# A minibinder on the N-terminal surface of an actinomycete nitroreductase

The binder covers a largely greasy surface near the N-terminus of a nitroreductase from Actinomycetes: short helices rich in leucine and proline, bordered by charged side chains. No binding was measured here; structures and outcomes alike are predictions.

Target: MARRIPRWLARAPIPLYRHGLGRLLGRRLLMLEHRGRRSGLPRYVVLEVADREPGCLFIASGHGQDSQWFRNLRADPHVRVWTGPQRGVPARATVLTGEETRQRLEIYRRRHRRAAAALGRTLDIPELRDTGPLPADVDARLPLVRLDLGEG

Starting design: QEFSWIKKFSPKSLKRILKEAKKHFKKNGLDMKSVKRIFRKFYRLLERFAKELKASGDDEELLAMVKKRIRILRKFLKELDDDQ

Here is the predicted structure of the unmutated complex.
Amino acid sequence: MARRIPRWLARAPIPLYRHGLGRLLGRRLLMLEHRGRRSGLPRYVVLEVADREPGCLFIASGHGQDSQWFRNLRADPHVRVWTGPQRGVPARATVLTGEETRQRLEIYRRRHRRAAAALGRTLDIPELRDTGPLPADVDARLPLVRLDLGEG
Amino acid sequence: QEFSWIKKFSPKSLKRILKEAKKHFKKNGLDMKSVKRIFRKFYRLLERFAKELKASGDDEELLAMVKKRIRILRKFLKELDDDQ
Repeated sequence: MARRIPRWLARAPIPLYRHGLGRLLGRRLLMLEHRGRRSGLPRYVVLEVADREPGCLFIASGHGQDSQWFRNLRADPHVRVWTGPQRGVPARATVLTGEETRQRLEIYRRRHRRAAAALGRTLDIPELRDTGPLPADVDARLPLVRLDLGEG
Repeated sequence: QEFSWIKKFSPKSLKRILKEAKKHFKKNGLDMKSVKRIFRKFYRLLERFAKELKASGDDEELLAMVKKRIRILRKFLKELDDDQ
């Protein structure tokens, strides 16, 4: 039922971010600049903002531990973020602990019920569609990263 | 993660974004050839996706959603051509 769009299509908003049009894409998307862990070269990915608080953003790895941006953030947590009117803001990435991840996902599930249900269907994590306890290993299956935004 | 944004943009929202983007490019001095190139590429990517969805037969609802966005983009690109 749930279908992931191809990576080459998911990257379509990158030129809009590069040309200063991020403000038109809303606050629920961001473009992340991260460093390739072997090449050292900048790389770019467009991600959904899972949650937002003053000064920070939360993103999730829908491919678990295997996504290249997630692996790169663990090697070098210094990134840049484009979201809404913000353009290339320096940020520091922190991978959340298991307890922090469960707490944030409980908040996300309450705040964004339809989105959490869709994500749970796509990732085969049925607990995201329910109100009960999240699995103890949810951070392994859906890692969360906090992006602490600097002055940009 | 990377691809959920398609479902977040209704046809109404897409039309608004395209109108605002045209205004933004004019205000900020990008030439119309560059504007057309950006949105023509997006149009071609959506057409490729629609072709793959049709060939697979997996998701008629998603195919319909993608086709509607293709039509909106096609109309927008024609309007850019007519404005020259």

The binder has 84 residues and four helices. Its helices 2 and 3 lie along the target from W8 to L25, while helix 1 reaches toward the target's R28, L29 and E48. Each variant edits the running best, initially the starting design.

## 1. H24I

The binder with H24I is predicted to fall far behind the running best. Its H24, in helix 2, rests on target L21 and hydrogen-bonds to R23 and the backbone of H19. Isoleucine cannot make those bonds, which may contribute, but the variant has no reliable pose to inspect. The edit is dropped.

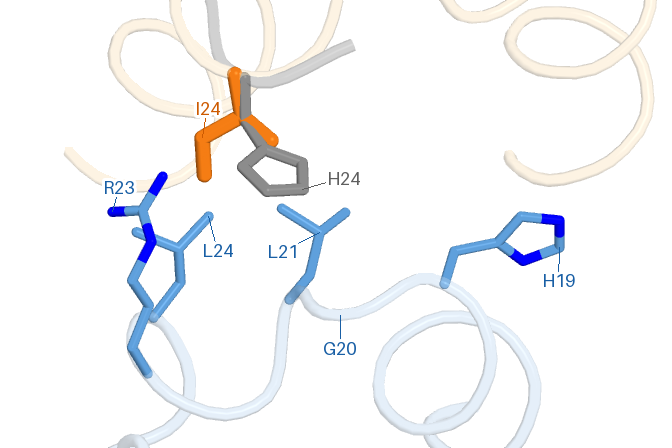
H24I near target H19, L21, R23 and L24, with the variant laid onto the earlier pose (old side chain gray, new orange, target residues blue). Throughout, dashed lines are the polar contacts of just the one model drawn; a bond that most other predictions lack is treated as absent in the text.

## 2. K8I

With K8I, predicted binding improves. In binder helix 1, K8 forms a salt bridge with target E48 but also sits near the positive R28. Isoleucine instead packs against target L29, and losing the repulsion while gaining a greasy contact probably outweighs the salt bridge. This becomes the running best.

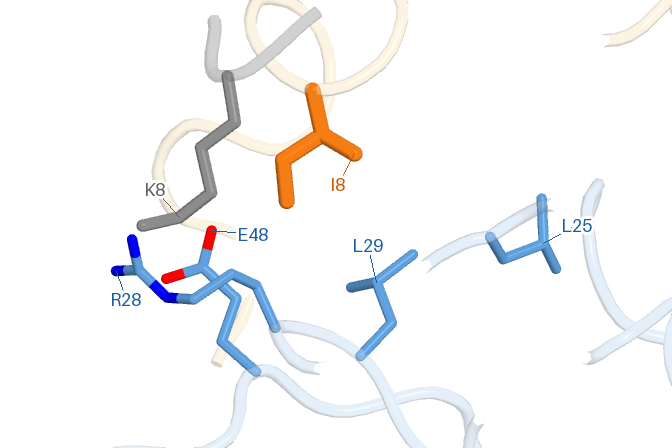
K8I beside target L25, R28, L29 and E48.

## 3. I8V and F25M

The I8V, F25M variant is expected to lose affinity. The shorter valine trades target L29 for R28 and E48, while methionine in helix 2 fails to hold the phenylalanine's contact with target L21. Either loss could be responsible, and neither edit is kept.

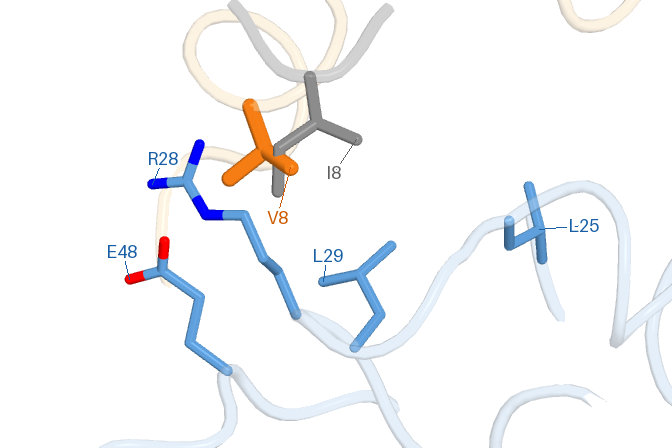
I8V beside target L25, R28, L29 and E48.

## 4. A21Y and I38W

Should the binder carry A21Y and I38W, its predicted affinity falls sharply. Its A21 only grazes target L21 and L24, while I38, in helix 3, sits against P15, L16 and H19. Large rings may crowd either spot, but without a trustworthy pose that remains a guess. Both are discarded.

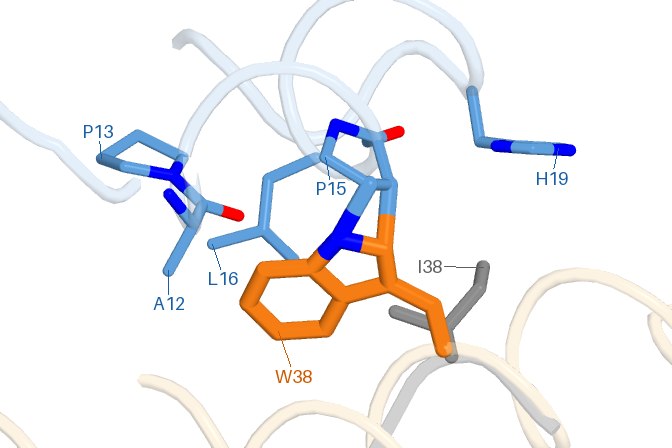
I38W near target A12, P13, P15, L16 and H19.

## 5. E20M and H24E

For the E20M, H24E variant, computed affinity declines. Methionine lies on target L24 just as E20 did. Glutamate at binder position 24, however, gives up the histidine's packing on target L21 and its hydrogen bond to R23, making it the likelier culprit. The running best stands.

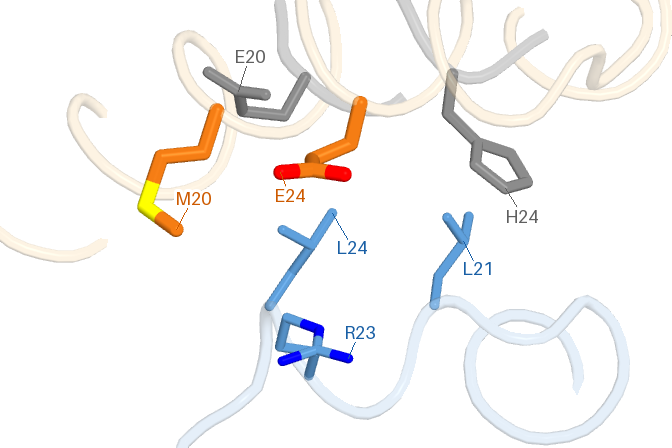
H24E and E20M beside target L21, R23 and L24.

## 6. Q1S and S13R

The binder with Q1S and S13R is predicted to outbind the running best. Its first residue hardly meets the target either way, and R13, in helix 2, only brushes target L24, L25 and G26. Elsewhere, binder S4 gains a hydrogen bond to target R28, and I8 adds packing on R28 and E48. Helix 1 may be better seated, though neither edit can be credited alone. Both are carried forward.

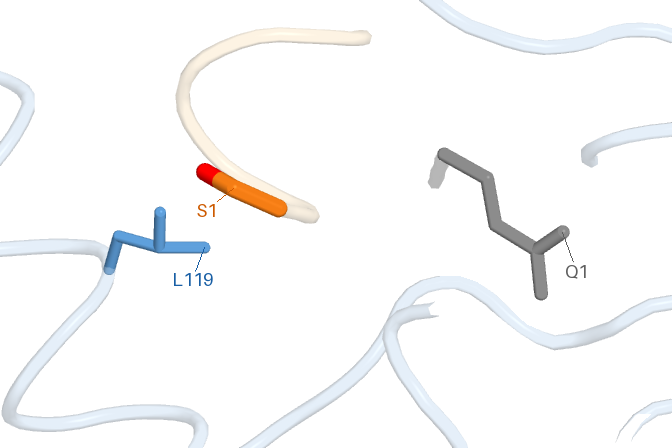
Q1S near target L119, with the old binder laid onto the new pose.

## 7. F25L and R48M

With F25L and R48M, modelled binding worsens greatly. Methionine preserves the contact R48 made with target W8, but leucine loses the phenylalanine's hold on target H19 and L21. As with F25M, this suggests that the ring is needed to reach them, although neither replacement is tested alone. The pair is dropped.

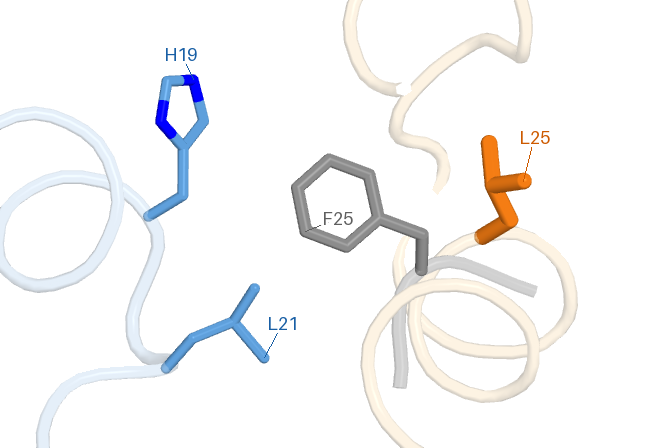
F25L beside target H19 and L21.

## 8. F39M

The F39M variant is expected to lose a great deal of affinity. Binder F39, in helix 3, packs against target L16, and with methionine no dependable pose emerges. Greasiness alone seems insufficient; the rigid ring may also brace the binder's own helices. F39 stays.

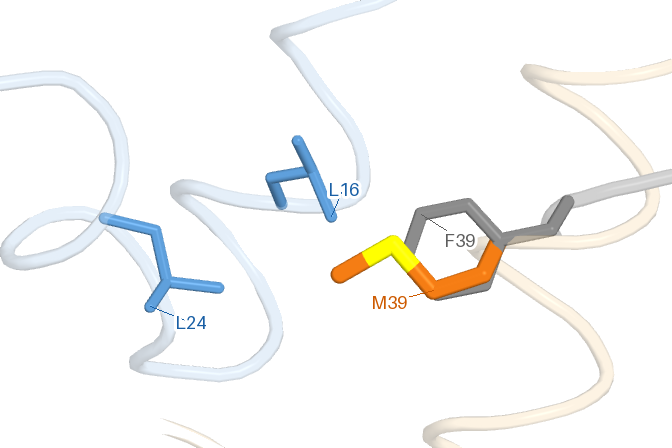
F39M near target L16 and L24.

## 9. E20D and L46P

Should the binder carry E20D and L46P, its predicted affinity falls. The shorter aspartate scarcely reaches target L24. Proline still meets target L9, but it lacks the backbone NH a helix needs and may distort helix 3. The pose shifts, and binder E2 loses its contacts with target R3, R4 and I5. Neither edit is kept.

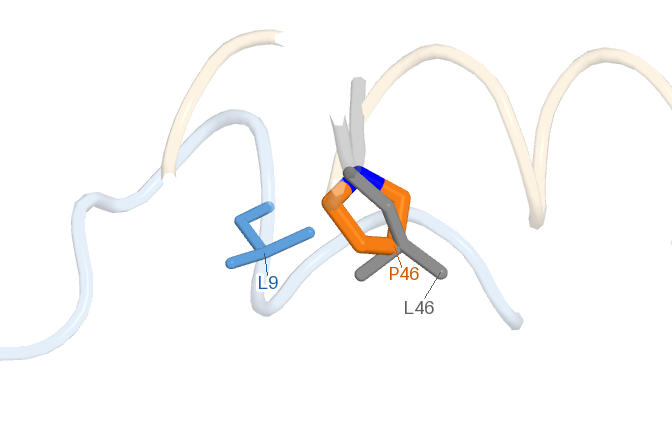
L46P beside target L9.

## 10. R13K and L45N

For the R13K, L45N variant, computed affinity declines. Lysine, like arginine, only skims target L24 and L25. In helix 3, asparagine keeps the leucine's contact with target W8 but loses A12, and a polar amide probably suits this greasy patch poorly. Both are set aside.

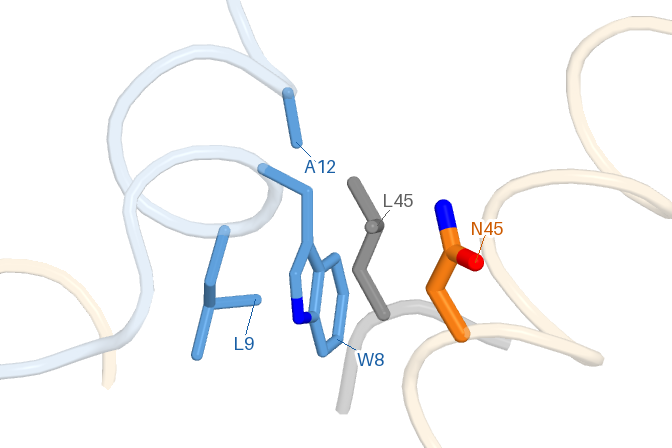
L45N beside target W8, L9 and A12.

## 11. E2N and A21S

The binder with E2N and A21S is predicted to bind more tightly than the running best. Its E2 had a salt bridge to target R3 and hydrogen bonds to the backbone of R4 and I5; asparagine merely leans on R3. Serine remains a glancing contact, now also near target L16, and binder F49 picks up target R3. These contacts do not readily explain the gain. This becomes the running best.

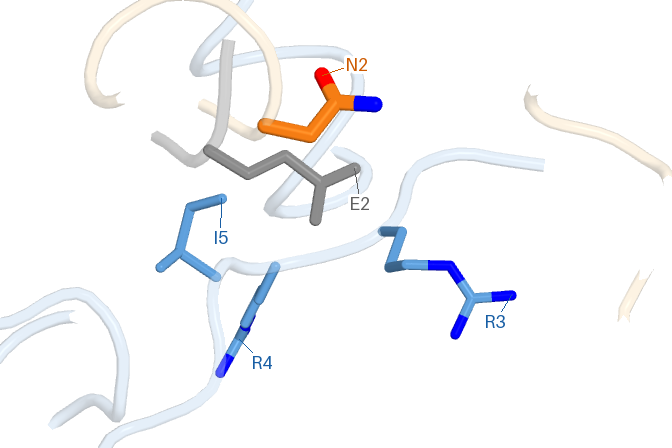
E2N beside target R3, R4 and I5.

## 12. V35L

With V35L, predicted binding holds. Neither side chain at this helix 3 position makes lasting contact with the target, so the extra carbon apparently has little to act on. The running best keeps V35.

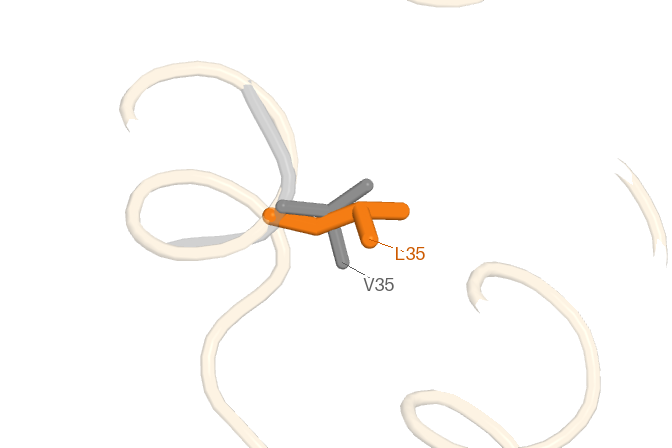
V35L, with no target residue close enough to draw.

## 13. N28R and L45T

The N28R, L45T variant is expected to lose affinity. Binder position 28 stays clear of the target. Threonine touches target W8 and L9, but it is smaller, more polar and less comfortable in a helix than leucine. Binder I17 also loses target L25, and F49 loses I5. The edits are dropped.

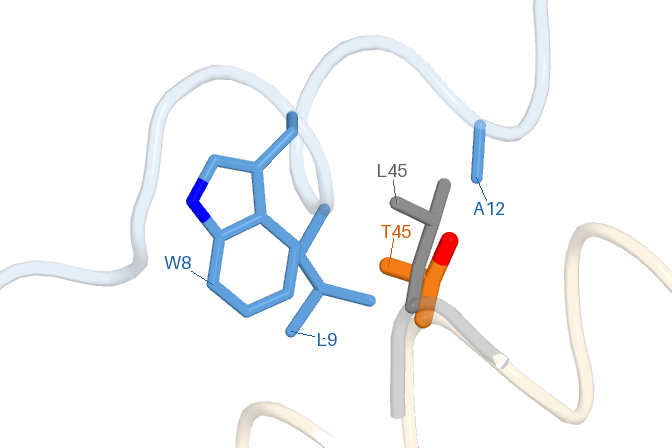
L45T beside target W8, L9 and A12.

## 14. L30I and L45T

Should the binder carry L30I and L45T, its predicted affinity falls. Isoleucine, in the loop after helix 2, just grazes target H19, and threonine again meets W8 and L9. A second decline with L45T points toward the loss of leucine, though L30I may share the blame. Neither is kept.

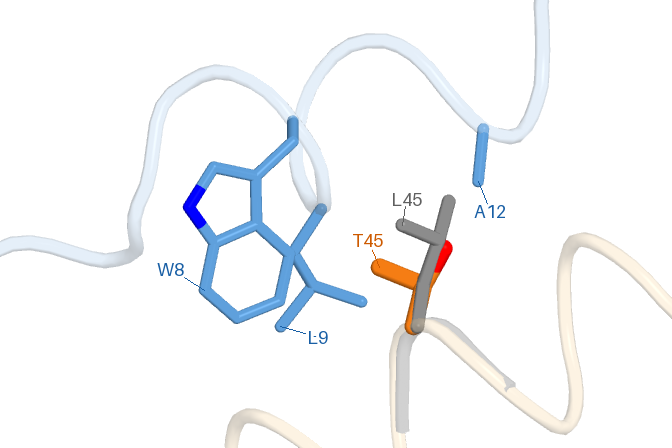
L45T shown with target W8, L9 and A12.

## 15. F49V

For the F49V variant, computed affinity declines steeply. From binder helix 3, F49 spreads across target R3, I5, P6, W8 and L9, whereas valine reaches only W8. The small side chain presumably leaves a hollow at this end of the interface. F49 stays.

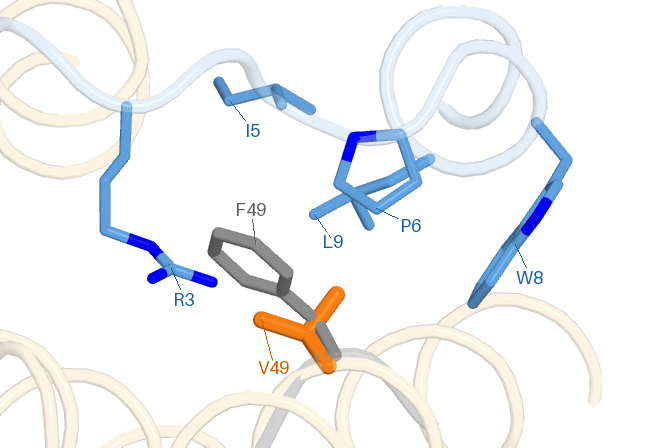
F49V beside target R3, I5, P6, W8 and L9.

## 16. K41I and R44N

The binder with K41I and R44N is predicted to match the running best. Neither helix 3 position engages the target before or after, which may be why removing their positive charges matters little. The running best is unchanged.

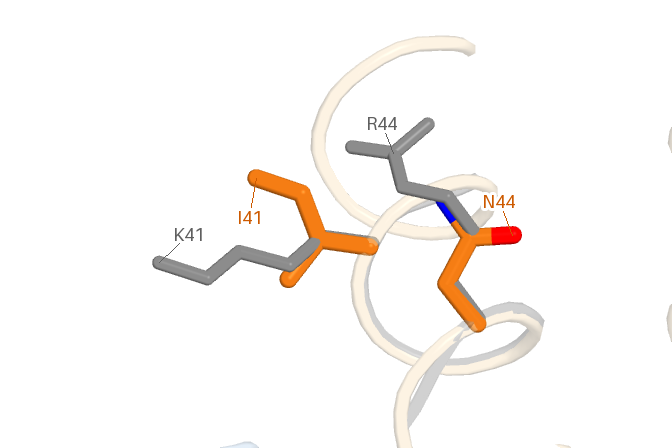
K41I and R44N, with no target residue close enough to draw.

## 17. S56E

With S56E, modelled binding holds. At the end of helix 3, a hydrogen bond to target R3 becomes a salt bridge. That arginine already has acidic partners in the binder, so another may add little. The edit is not carried forward.

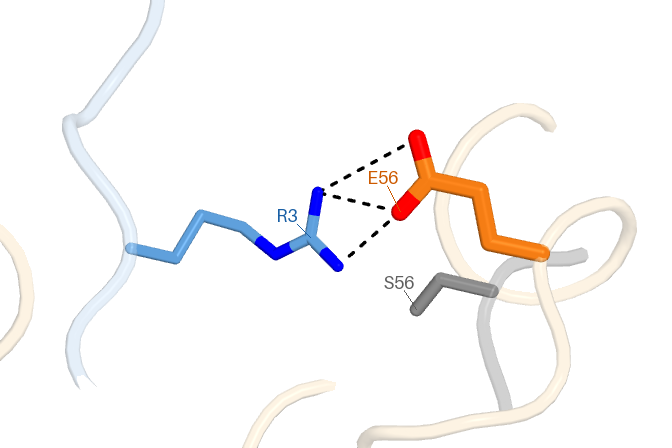
S56E beside target R3.

## 18. H24I and L30I

The H24I, L30I variant is expected to lose affinity. Unlike the earlier H24I variant, it has a pose to inspect: binder I24 lies against target L21, R23 and L24, and I30 against H19. The histidine's hydrogen bond to the H19 backbone is gone, and the added packing apparently does not compensate. Both edits are dropped.

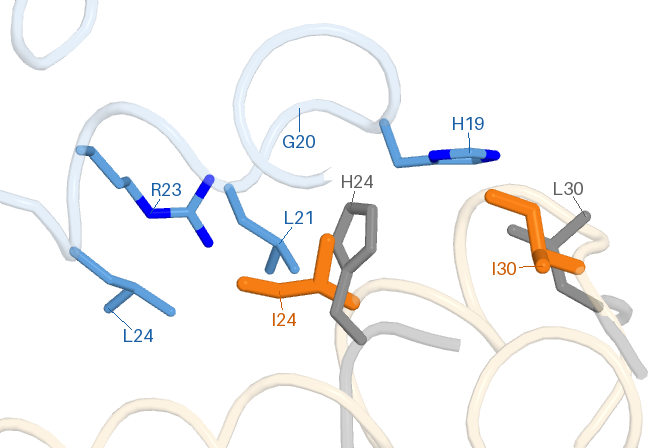
H24I and L30I beside target H19, G20, L21, R23 and L24.

## What this target wants

The best design overall comes from variant 11 and carries Q1S, E2N, K8I, S13R and A21S. It is predicted to bind far better than the start, with a confidently modelled interface.

Final design: SNFSWIKIFSPKRLKRILKESKKHFKKNGLDMKSVKRIFRKFYRLLERFAKELKASGDDEELLAMVKKRIRILRKFLKELDDDQ

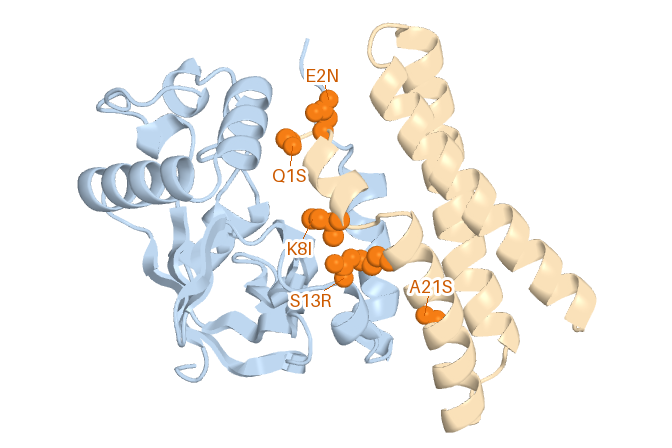
The whole final complex, with the target pale blue, the binder pale orange and side chains that differ from the start as orange spheres.

The predictions favor aromatic rings along the target's greasy stretch: binder F49 over target I5, P6, W8 and L9, F39 on L16 and, less cleanly shown, F25 on H19 and L21. They favor histidine at binder position 24, able both to pack and to hydrogen-bond to the H19 backbone, and isoleucine over lysine at position 8, where target L29 lies beside R28. Leucine appears preferable at binder position 45, against target W8. The binder's W5, F9, I17 and F42 complete the hydrophobic face, while S4 pairs with target R28 and E48, and S56, D58 and D59 surround target R3; of these, only S56 is varied.

The predictions argue against replacing those rings or the histidine and, judging from paired edits, against added bulk at binder positions 21 and 38, polar residues at 45 and proline at 46. Edits away from the target, at binder positions 35, 41 and 44, bring no predicted gain, nor does another acid beside target R3.